# Fitting a nanobody to RecX, step by step

RecX is a bacterial protein that regulates the recombinase RecA. The target here is a RecX from Bacteroidota, and the site is a mostly helical surface that mixes hydrophobic and charged side chains.

Target sequence: MTSTDTEEIMRNKAEIYCAAAERCLSDVTSKLIQWGASPEAMERILSHLLEERYLDEKRYAQAFVRDKYRFNGWGRLKIAMALRQKGIPNEPIDAGLNEIDEREYRQTLKALLQRKRKTVKGKTAYEQNGKLIRLALGKGYEMNEILRVLKQPTDEDSLE

Starting nanobody: QVQLVESGGGLVQAGGSLRLSCAASGFTLSDYSVAWFRRAPGKEREFVAAINADGSTTFYTDSVKGRFTISRDHAKNTVSLQMNSLRPEDTAVYYCAAIFGNHMLAFERRYDYWGQGTRVTVSA

This is the structural model for those sequences.
């Protein structure tokens, strides 16, 4: 027998769920469906969580961006796609991405490429750069940023 | 051009059935969750039904549960709403809407793409 919670009980459970960790709307929606919420109850509960700041899409995006960039080495494009797939609107995504320090971002990309160049196989710089470009694109870095880093004197100095 | 186009509306007697279709052109619905909303004369637009992107979860407003069925056909790039046991209070313009991702929301403001609507009239 399925236990269908009242709307007030489900709201309280959702508040506790949000208090345990930063959640996005899709996380809470999945829980409410699991708990048997009607669409009307879900709309009221989600609106309540937003109004009371239990959920905050900008706060979620900021935390996600900071985490993925700093600990997973993701570039902006991969971070943005992952947030879009979670249902986060573009405005919070852009706001979170804009908090990335540009100098730090470019240094992180540069360090990644310098480290990987030491292990990438290829007879020529052209072949090595092709592999490095594919790697950096897979991490979500922008093509223009990748090309800029690969053309810097550091690459020339290291290849001597 | 990116578009959603509804079809299948019309005039039907109470107790009858209609099948609405929502077709996407210019993009693939397979990555989108789709919802139907409706607007009755003089009323605000309200949620009717939704299906997530992979089709594993459906969700209905209480007044249509058991009578309406939402389904998707990835090969045809469409979502359909089968409406059975129609009642005069189902009279409305029906809109399909799409949002990126494998999630569903009843908030109409969150949907990125909208059709122009198809009119359904249920006579007593």
């Amino acid at each position: 027998m399925t236990s269908t919670d009242t709307e007030e009980i489900m709201r309280n459970k959702a508040e506790i769920y949000c208090a345990a960790a930063e959640r996005c709307l899709s996380d809470v929606t999945s829980k409410l469906i699991q708990w048997g919420a009607s669409p009307e109850a879900m709309e009221r509960i989600l609106s309540h969580l937003l109004e009371e700041r239990y959920l905050d899409e900008k706060r979620y995006a900021q935390a996600f961006v900071r985490d993925k960039y700093r600990f997973n080495g993701w570039g902006r494009l991969k971070i943005a796609m992952a947030l879009r797939q979670k249902g986060i609107p573009n405005e919070p995504i852009d706001a979170g991405l804009n908090e990335i320090d540009e100098r730090e971002y470019r240094q992180t990309l540069k360090a990644l490429l310098q480290r990987k160049r030491k292990t990438v196989k290829g007879k020529t710089a052209y072949e090595q750069n092709g592999k490095l470009i594919r790697l950096a694109l897979g991490k979500g870095y922008e093509m223009n940023e990748i090309l800029r880093v690969l053309k810097q004197p550091t690459d020339e100095d290291s290849l001597e | 051009q990116v578009q959603l186009v509804e079809s299948g509306g019309g005039l039907v007697q109470a107790g009858g059935s209609l099948r609405l279709s929502c077709a996407a052109s210019g993009f693939t619905l397979s990555d989108y969750s789709v919802a139907w909303f409706r607007r009755a004369p003089g009323k605000e637009r309200e949620f009717v039904a939704a299906i997530n992107a992979d089709g594993s979860t459906t969700f209905y407003t209480d007044s249509v549960k058991g009578r309406f069925t939402i389904s998707r056909d990835h090969a045809k790039n469409t979502v359909s709403l089968q409406m059975n046991s129609l009642r005069p209070e189902d009279t409305a313009v029906y809109y399909c809407a799409a949002i990126f991702g494998n999630h569903m929301l009843a908030f109409e403001r969150r949907y990125d793409y909208w059709g122009q609507g198809t009119r359904v009239t249920v006579s007593a």

Every structure and effect on binding described here is a computer prediction, not a measurement.

The nanobody meets RecX through its framework and two of its binding loops, CDR2 and CDR3. Residues are numbered sequentially along each chain, not by an antibody scheme. All mutations are in the nanobody, and each step is compared with the working design, the best variant up to that point.

## 1. What do serine in place of Phe100, proline in place of Leu105 and tyrosine in place of Phe107 do?

All three sit in CDR3. Phe100 rests against RecX's Met81, Arg84 and Gln85, Leu105 grazes its Thr29, and Phe107 covers its Glu43, Leu46 and Ser47.

Result: Predicted binding is greatly reduced, and no reliable complex emerges. Lost hydrophobic contact or a proline-distorted loop could be responsible.

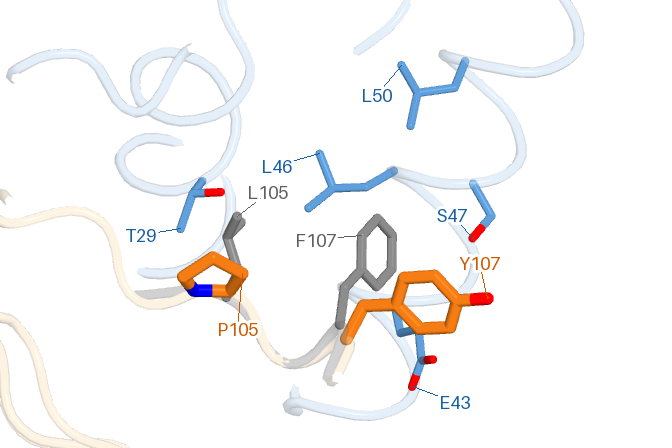
Tyrosine 107 and proline 105, overlaid on the earlier pose near RecX's Thr29, Glu43 and Leu46, with old side chains gray, new ones orange and target residues blue. The close-ups each come from a single predicted structure, whose polar contacts are dashed; the discussion ignores those that don't recur across predictions.

## 2. How does asparagine in place of Thr57 fare?

Thr57, in CDR2, only brushes RecX's Ile33.

Result: Computed binding goes down sharply, leaving the nanobody's placement uncertain. So faint a contact hardly explains this. Asparagine lacks threonine's branch next to the backbone, which may support the local shape.

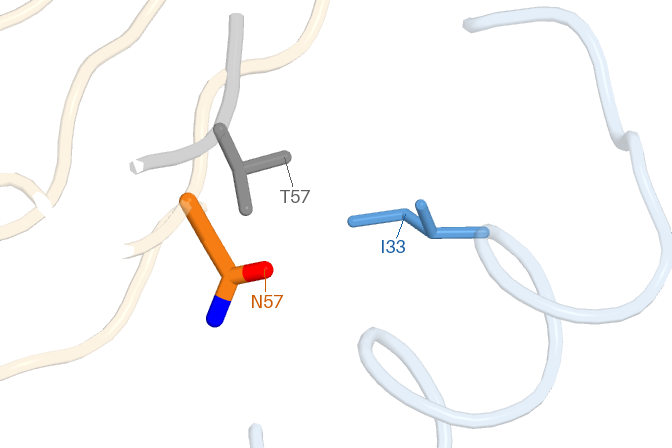
Asparagine in place of Thr57, beside RecX's Ile33.

## 3. What about leucine in place of Phe100?

This changes only the ring lying against RecX's Met81, Arg84 and Gln85.

Result: The variant is predicted to bind far more weakly, with no dependable binding geometry. Leucine is hydrophobic too, so the patch probably needs the breadth of a flat ring.

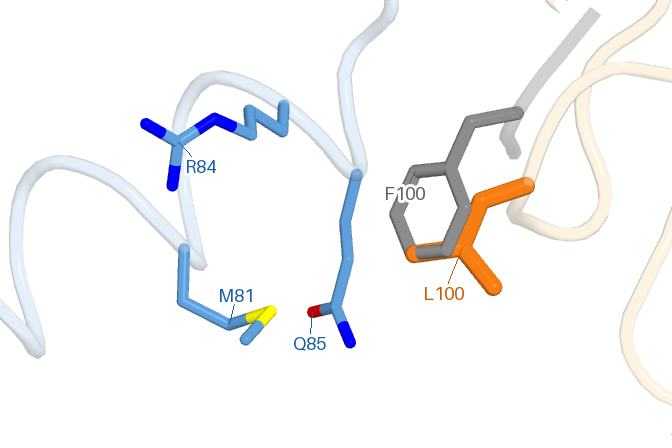
Leucine in place of Phe100, with RecX's Met81, Arg84 and Gln85.

## 4. What happens with tryptophan in place of both Thr57 and Arg110, and tyrosine in place of His103?

Thr57 lies near the target's Ile33. In CDR3, His103 touches RecX's Ser26 and Gly87, while Arg110 forms a salt bridge with its Glu57 and leans on its Pro89.

Result: The modelled interface deteriorates badly and cannot be resolved with confidence. Crowding by larger rings and loss of the charge pair are both plausible causes.

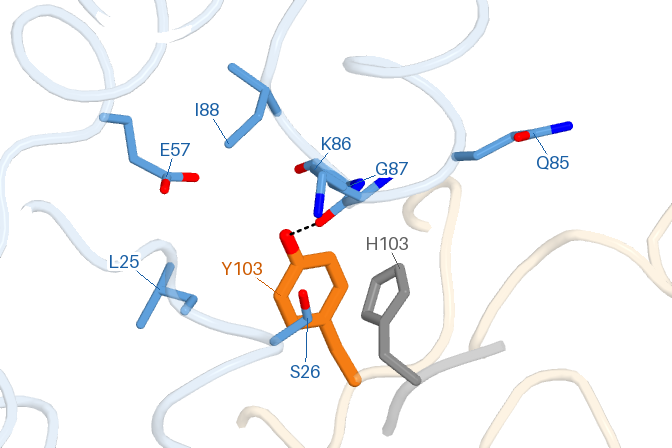
Tyrosine in place of His103, near RecX's Ser26, Lys86 and Gly87.

## 5. What does isoleucine in place of Thr57 do?

The threonine skirting RecX's Ile33 gives way to a similarly branched side chain without a hydroxyl.

Result: The nanobody is predicted to bind much more tightly, and this becomes the working design. Ile57 itself makes no lasting contact. Elsewhere, the backbone of CDR3's Asn102 gains hydrogen bonds to RecX's Gln85 and Met104 settles against its Thr29, while framework Thr61 loses a hydrogen bond to its Glu40. The benefit seems indirect, perhaps from a branched, hydrophobic residue steadying the loops.

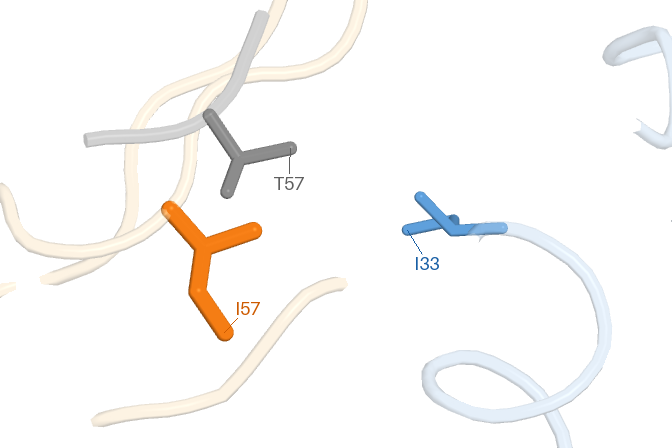
Isoleucine in place of Thr57, beside RecX's Ile33.

## 6. How do histidine in place of Phe59 and tyrosine in place of both Arg109 and Arg110 fare?

Phe59, in CDR2, nestles against RecX's Ile33, Pro39 and Met42. Arg109 has no steady partner, whereas Arg110 engages the target's Glu57, Pro89 and Gly87 backbone.

Result: Computed binding goes down steeply, with no convincing fit. A polar ring probably suits the greasy patch poorly, but the salt bridge disappears too, so the blame cannot be assigned.

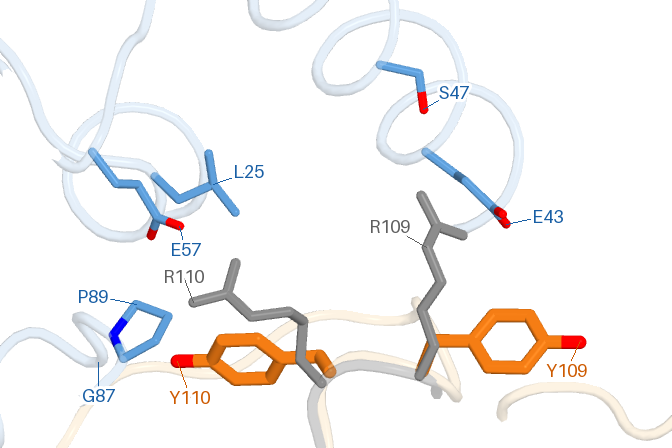
Tyrosines 109 and 110, overlaid on the earlier pose near RecX's Glu43, Glu57 and Pro89.

## 7. What about phenylalanine in place of Met104?

This flexible CDR3 methionine spans RecX's Thr29 and Ile33.

Result: Predicted binding is reduced. The ring keeps only the Ile33 contact. Although Phe107 gains RecX's Leu50, Asn102 loses its backbone-to-backbone bond with the target's Gln85, and His103 leaves the target's Lys86 and Gly87. In this setting, the stiffer side chain may shift the loop.

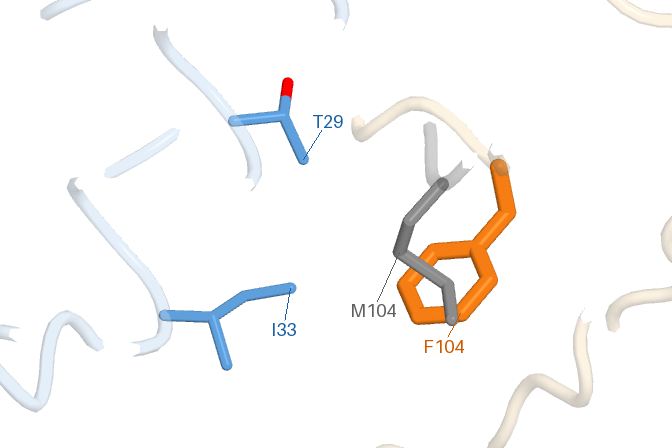
Phenylalanine in place of Met104, with RecX's Thr29 and Ile33.

## 8. What does tyrosine in place of His103 do alone?

His103 sits against RecX's Ser26, Lys86 and Gly87.

Result: The mutation is predicted to impair binding severely. Tyrosine keeps those partners, but Asn102 loses a hydrogen bond to RecX's Gln85, and Met104 lifts off its Thr29 and Ile33. The larger ring appears to fit at its neighbours' expense.

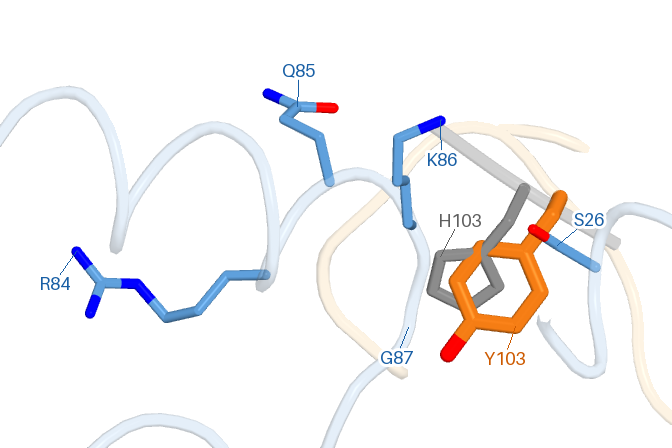
Tyrosine in place of His103, with RecX's Ser26, Gln85, Lys86 and Gly87.

## 9. What happens with asparagine in place of both Gly101 and Phe107, and glutamine in place of Arg110?

Gly101 skims RecX's Arg84 and Gln85, Phe107 lies on its Glu43 and Leu46, and Arg110 pairs with its Glu57.

Result: Predicted binding is sharply reduced, and the arrangement becomes uncertain. CDR3 gives up a flexible glycine, a ring and a charge, any of which could matter.

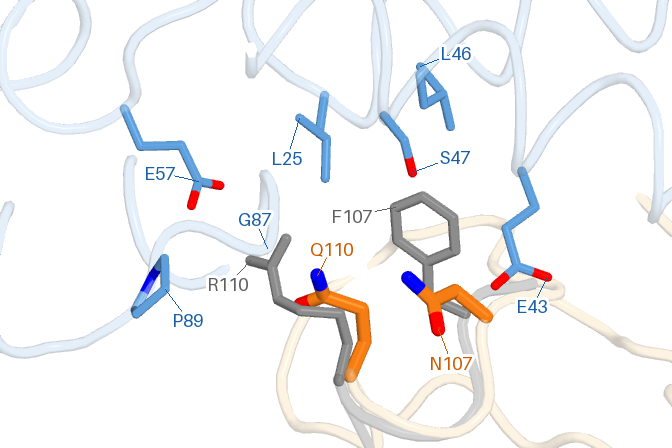
Glutamine 110 and asparagine 107, overlaid on the earlier pose near RecX's Glu43, Leu46 and Glu57.

## 10. How do valine in place of Ser33, threonine in place of Ile57 and glutamine in place of Leu105 fare?

Ser33, in the CDR1 loop, and Ile57 have no consistent target contact. Leu105 touches RecX's Leu25.

Result: The variant is predicted to bind much more weakly and cannot be placed reliably. Undoing step 5 may be enough to explain this, though a polar glutamine facing leucine could contribute.

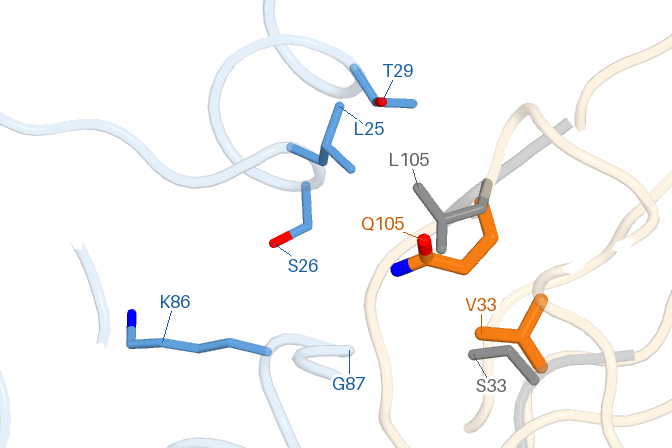
Glutamine 105 and valine 33, shown with RecX's Leu25, Ser26 and Thr29.

## 11. What about tyrosine in place of Asn102, and lysine in place of both Arg109 and Arg110?

Asn102 bonds to RecX's Gln85 through its backbone. Arg109 remains unengaged, and Arg110 holds the target's Glu57, Gly87 and Pro89.

Result: The modelled interface deteriorates greatly, leaving no trustworthy pose. Keeping the positive charges is not sufficient here. Lysine may miss arginine's wider hydrogen bonding, or the tyrosine may disturb the loop.

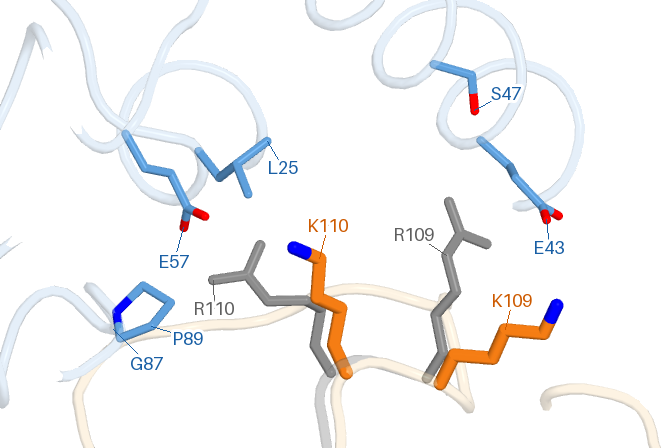
Lysines 109 and 110, near RecX's Glu43, Glu57 and Pro89.

## 12. What does leucine in place of Ile99 do?

Ile99, early in CDR3, makes no sustained contact with RecX.

Result: Computed binding goes down a long way, with no clear binding mode. Contacts do not explain it. Isoleucine's shape may help position neighbouring Phe100.

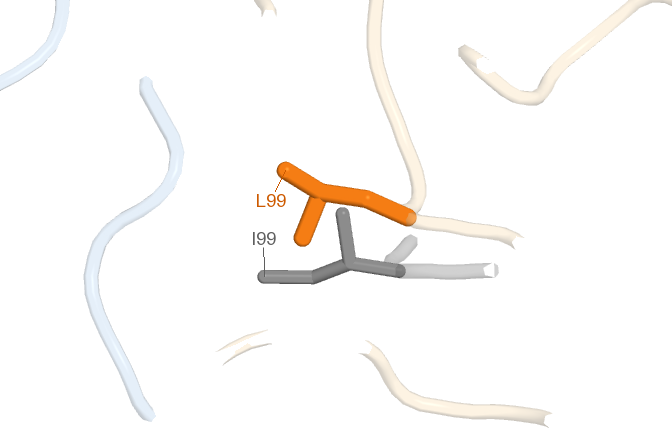
Leucine in place of Ile99, with no RecX residue close enough to draw.

## 13. How does proline in place of Phe100 fare?

The phenylalanine still lies across RecX's Met81, Arg84 and Gln85.

Result: Proline is predicted to impair binding heavily, and the complex is poorly defined. As with leucine, the missing aromatic ring is a likely cause, possibly compounded by a constrained backbone.

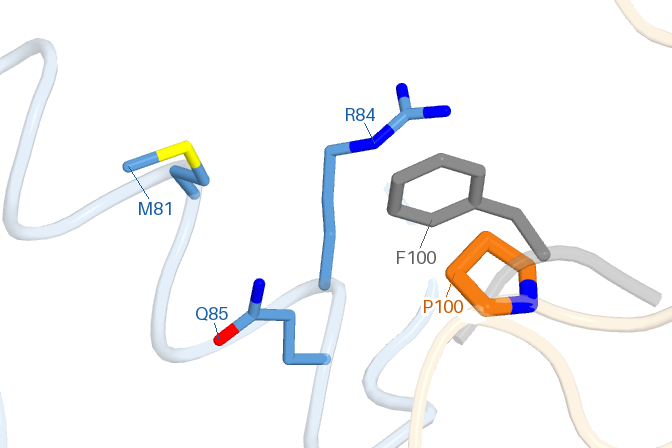
Proline in place of Phe100, with RecX's Met81, Arg84 and Gln85.

## 14. What happens with valine in place of Ala106?

This small CDR3 residue only just reaches RecX's Met42.

Result: Predicted binding is improved, and Val106 joins the working design. It now rests firmly against Met42, suggesting that its extra methyl groups fill a small hydrophobic gap.

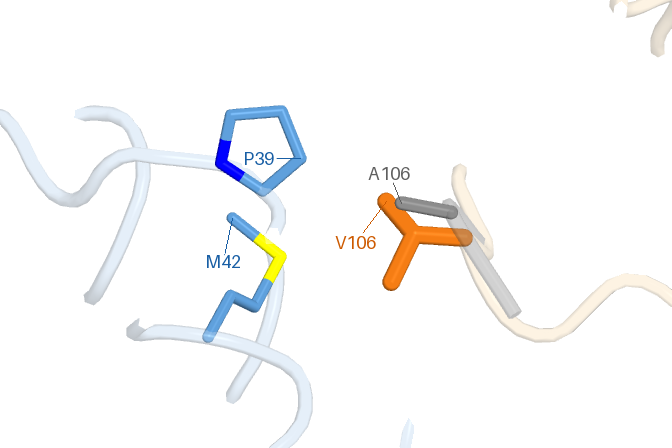
Valine in place of Ala106, with RecX's Pro39 and Met42.

## 15. What do alanine in place of Ser33, phenylalanine in place of Met104 and aspartate in place of Arg109 do?

Of these, only Met104 consistently touches RecX, at Thr29 and Ile33.

Result: Computed binding goes up, and all three mutations are carried forward. Phe104 touches the target's Ile33, while Ala33 and Asp109 find no steady partner. Val106 adds RecX's Pro39 and Glu43, His103 trades its Lys86 and Gly87 for Ser26, and Asn102 loses a hydrogen bond to its Gln85.

Phe104 alone is unfavorable in step 7, so either its companions outweigh it or the changed surroundings, including Val106, accommodate it. No single mutation can take the credit.

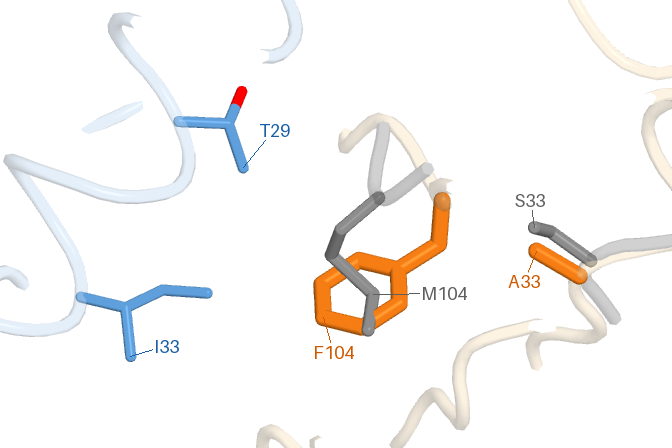
Phenylalanine 104 and alanine 33, shown with RecX's Thr29 and Ile33.

## 16. What about leucine in place of Val106?

Valine now sits among RecX's Pro39, Met42 and Glu43.

Result: The nanobody is predicted to bind far more weakly. Leucine retains Pro39 and Met42 but not Glu43, and framework Thr61 loses its hold on the target's Pro39 and Glu40. With alanine apparently too small, leucine may be long enough to wedge the surfaces apart.

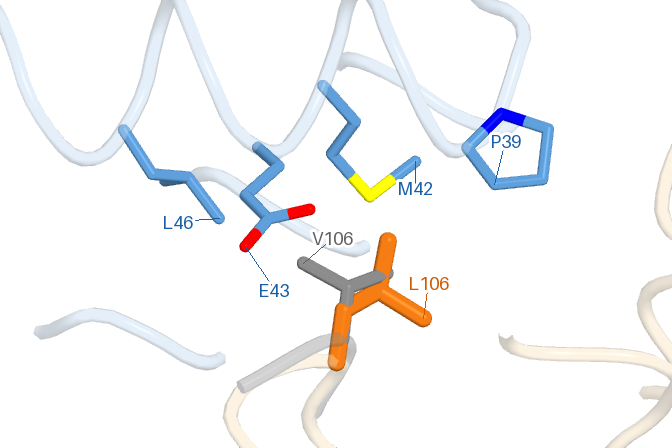
Leucine in place of Val106, with RecX's Pro39, Met42, Glu43 and Leu46.

## 17. How does tyrosine in place of Arg110 fare alone?

Arg110 pairs with RecX's Glu57, hydrogen-bonds to its Gly87 backbone and leans on its Pro89.

Result: Predicted binding is reduced. Tyrosine keeps Pro89 and adds the target's Leu25, but this packing apparently cannot repay the lost salt bridge and hydrogen bond.

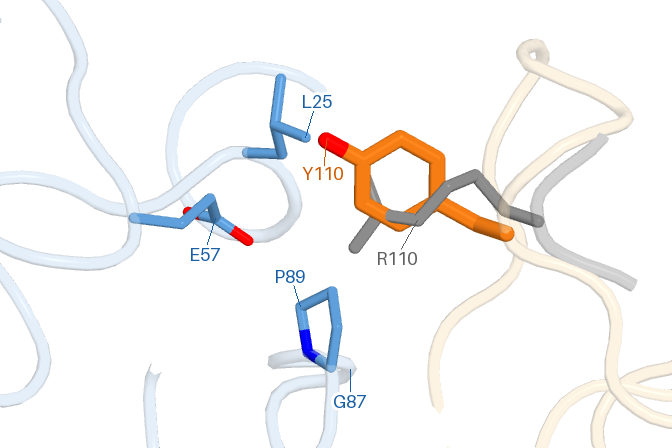
Tyrosine in place of Arg110, with RecX's Leu25, Glu57, Gly87 and Pro89.

## What RecX wants from a binder

The best design is the one from step 15, carrying Ala33, Ile57, Phe104, Val106 and Asp109. It is predicted to bind much more tightly than the start, through a confidently modelled interface.

Final nanobody: QVQLVESGGGLVQAGGSLRLSCAASGFTLSDYAVAWFRRAPGKEREFVAAINADGSITFYTDSVKGRFTISRDHAKNTVSLQMNSLRPEDTAVYYCAAIFGNHFLVFEDRYDYWGQGTRVTVSA

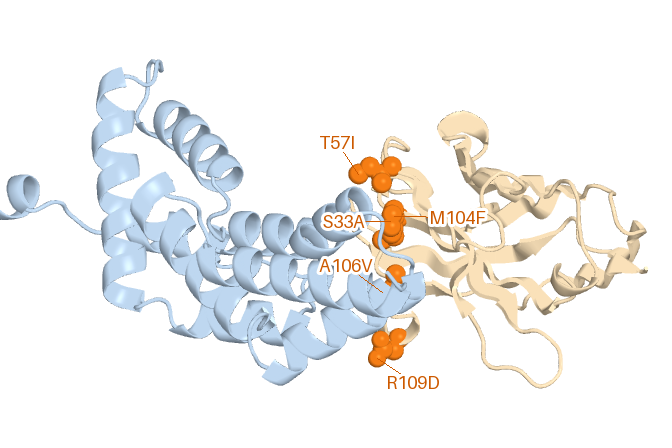
The final complex, with RecX pale blue, the nanobody pale orange and side chains that differ from the start as orange spheres.

The predictions favor broad hydrophobic coverage of RecX's helices. Phe100 lies on the target's Met81 and Arg84, Phe59 on its Ile33, Pro39 and Met42, and Phe107 on its Glu43, Leu46 and Leu50. The case for a ring is clearest at position 100, since the other two change only in combinations. Phe104 and Leu105 extend the coverage to RecX's Ile33 and Leu25, and framework Phe47 and Thr61 meet its Pro39.

They also favor polar anchors: arginine at 110 for the target's Glu57 and Gly87, and the Asn102 backbone for its Gln85. Size matters, with valine preferred at 106 and histidine over tyrosine at 103. Isoleucine does best among the residues tried at 57 and 99, probably by supporting the loops.

The changes to avoid, on these predictions, are removing the ring at 100, enlarging His103 or Val106, giving up the Arg110 salt bridge, and treating a residue as free to vary just because it does not touch RecX.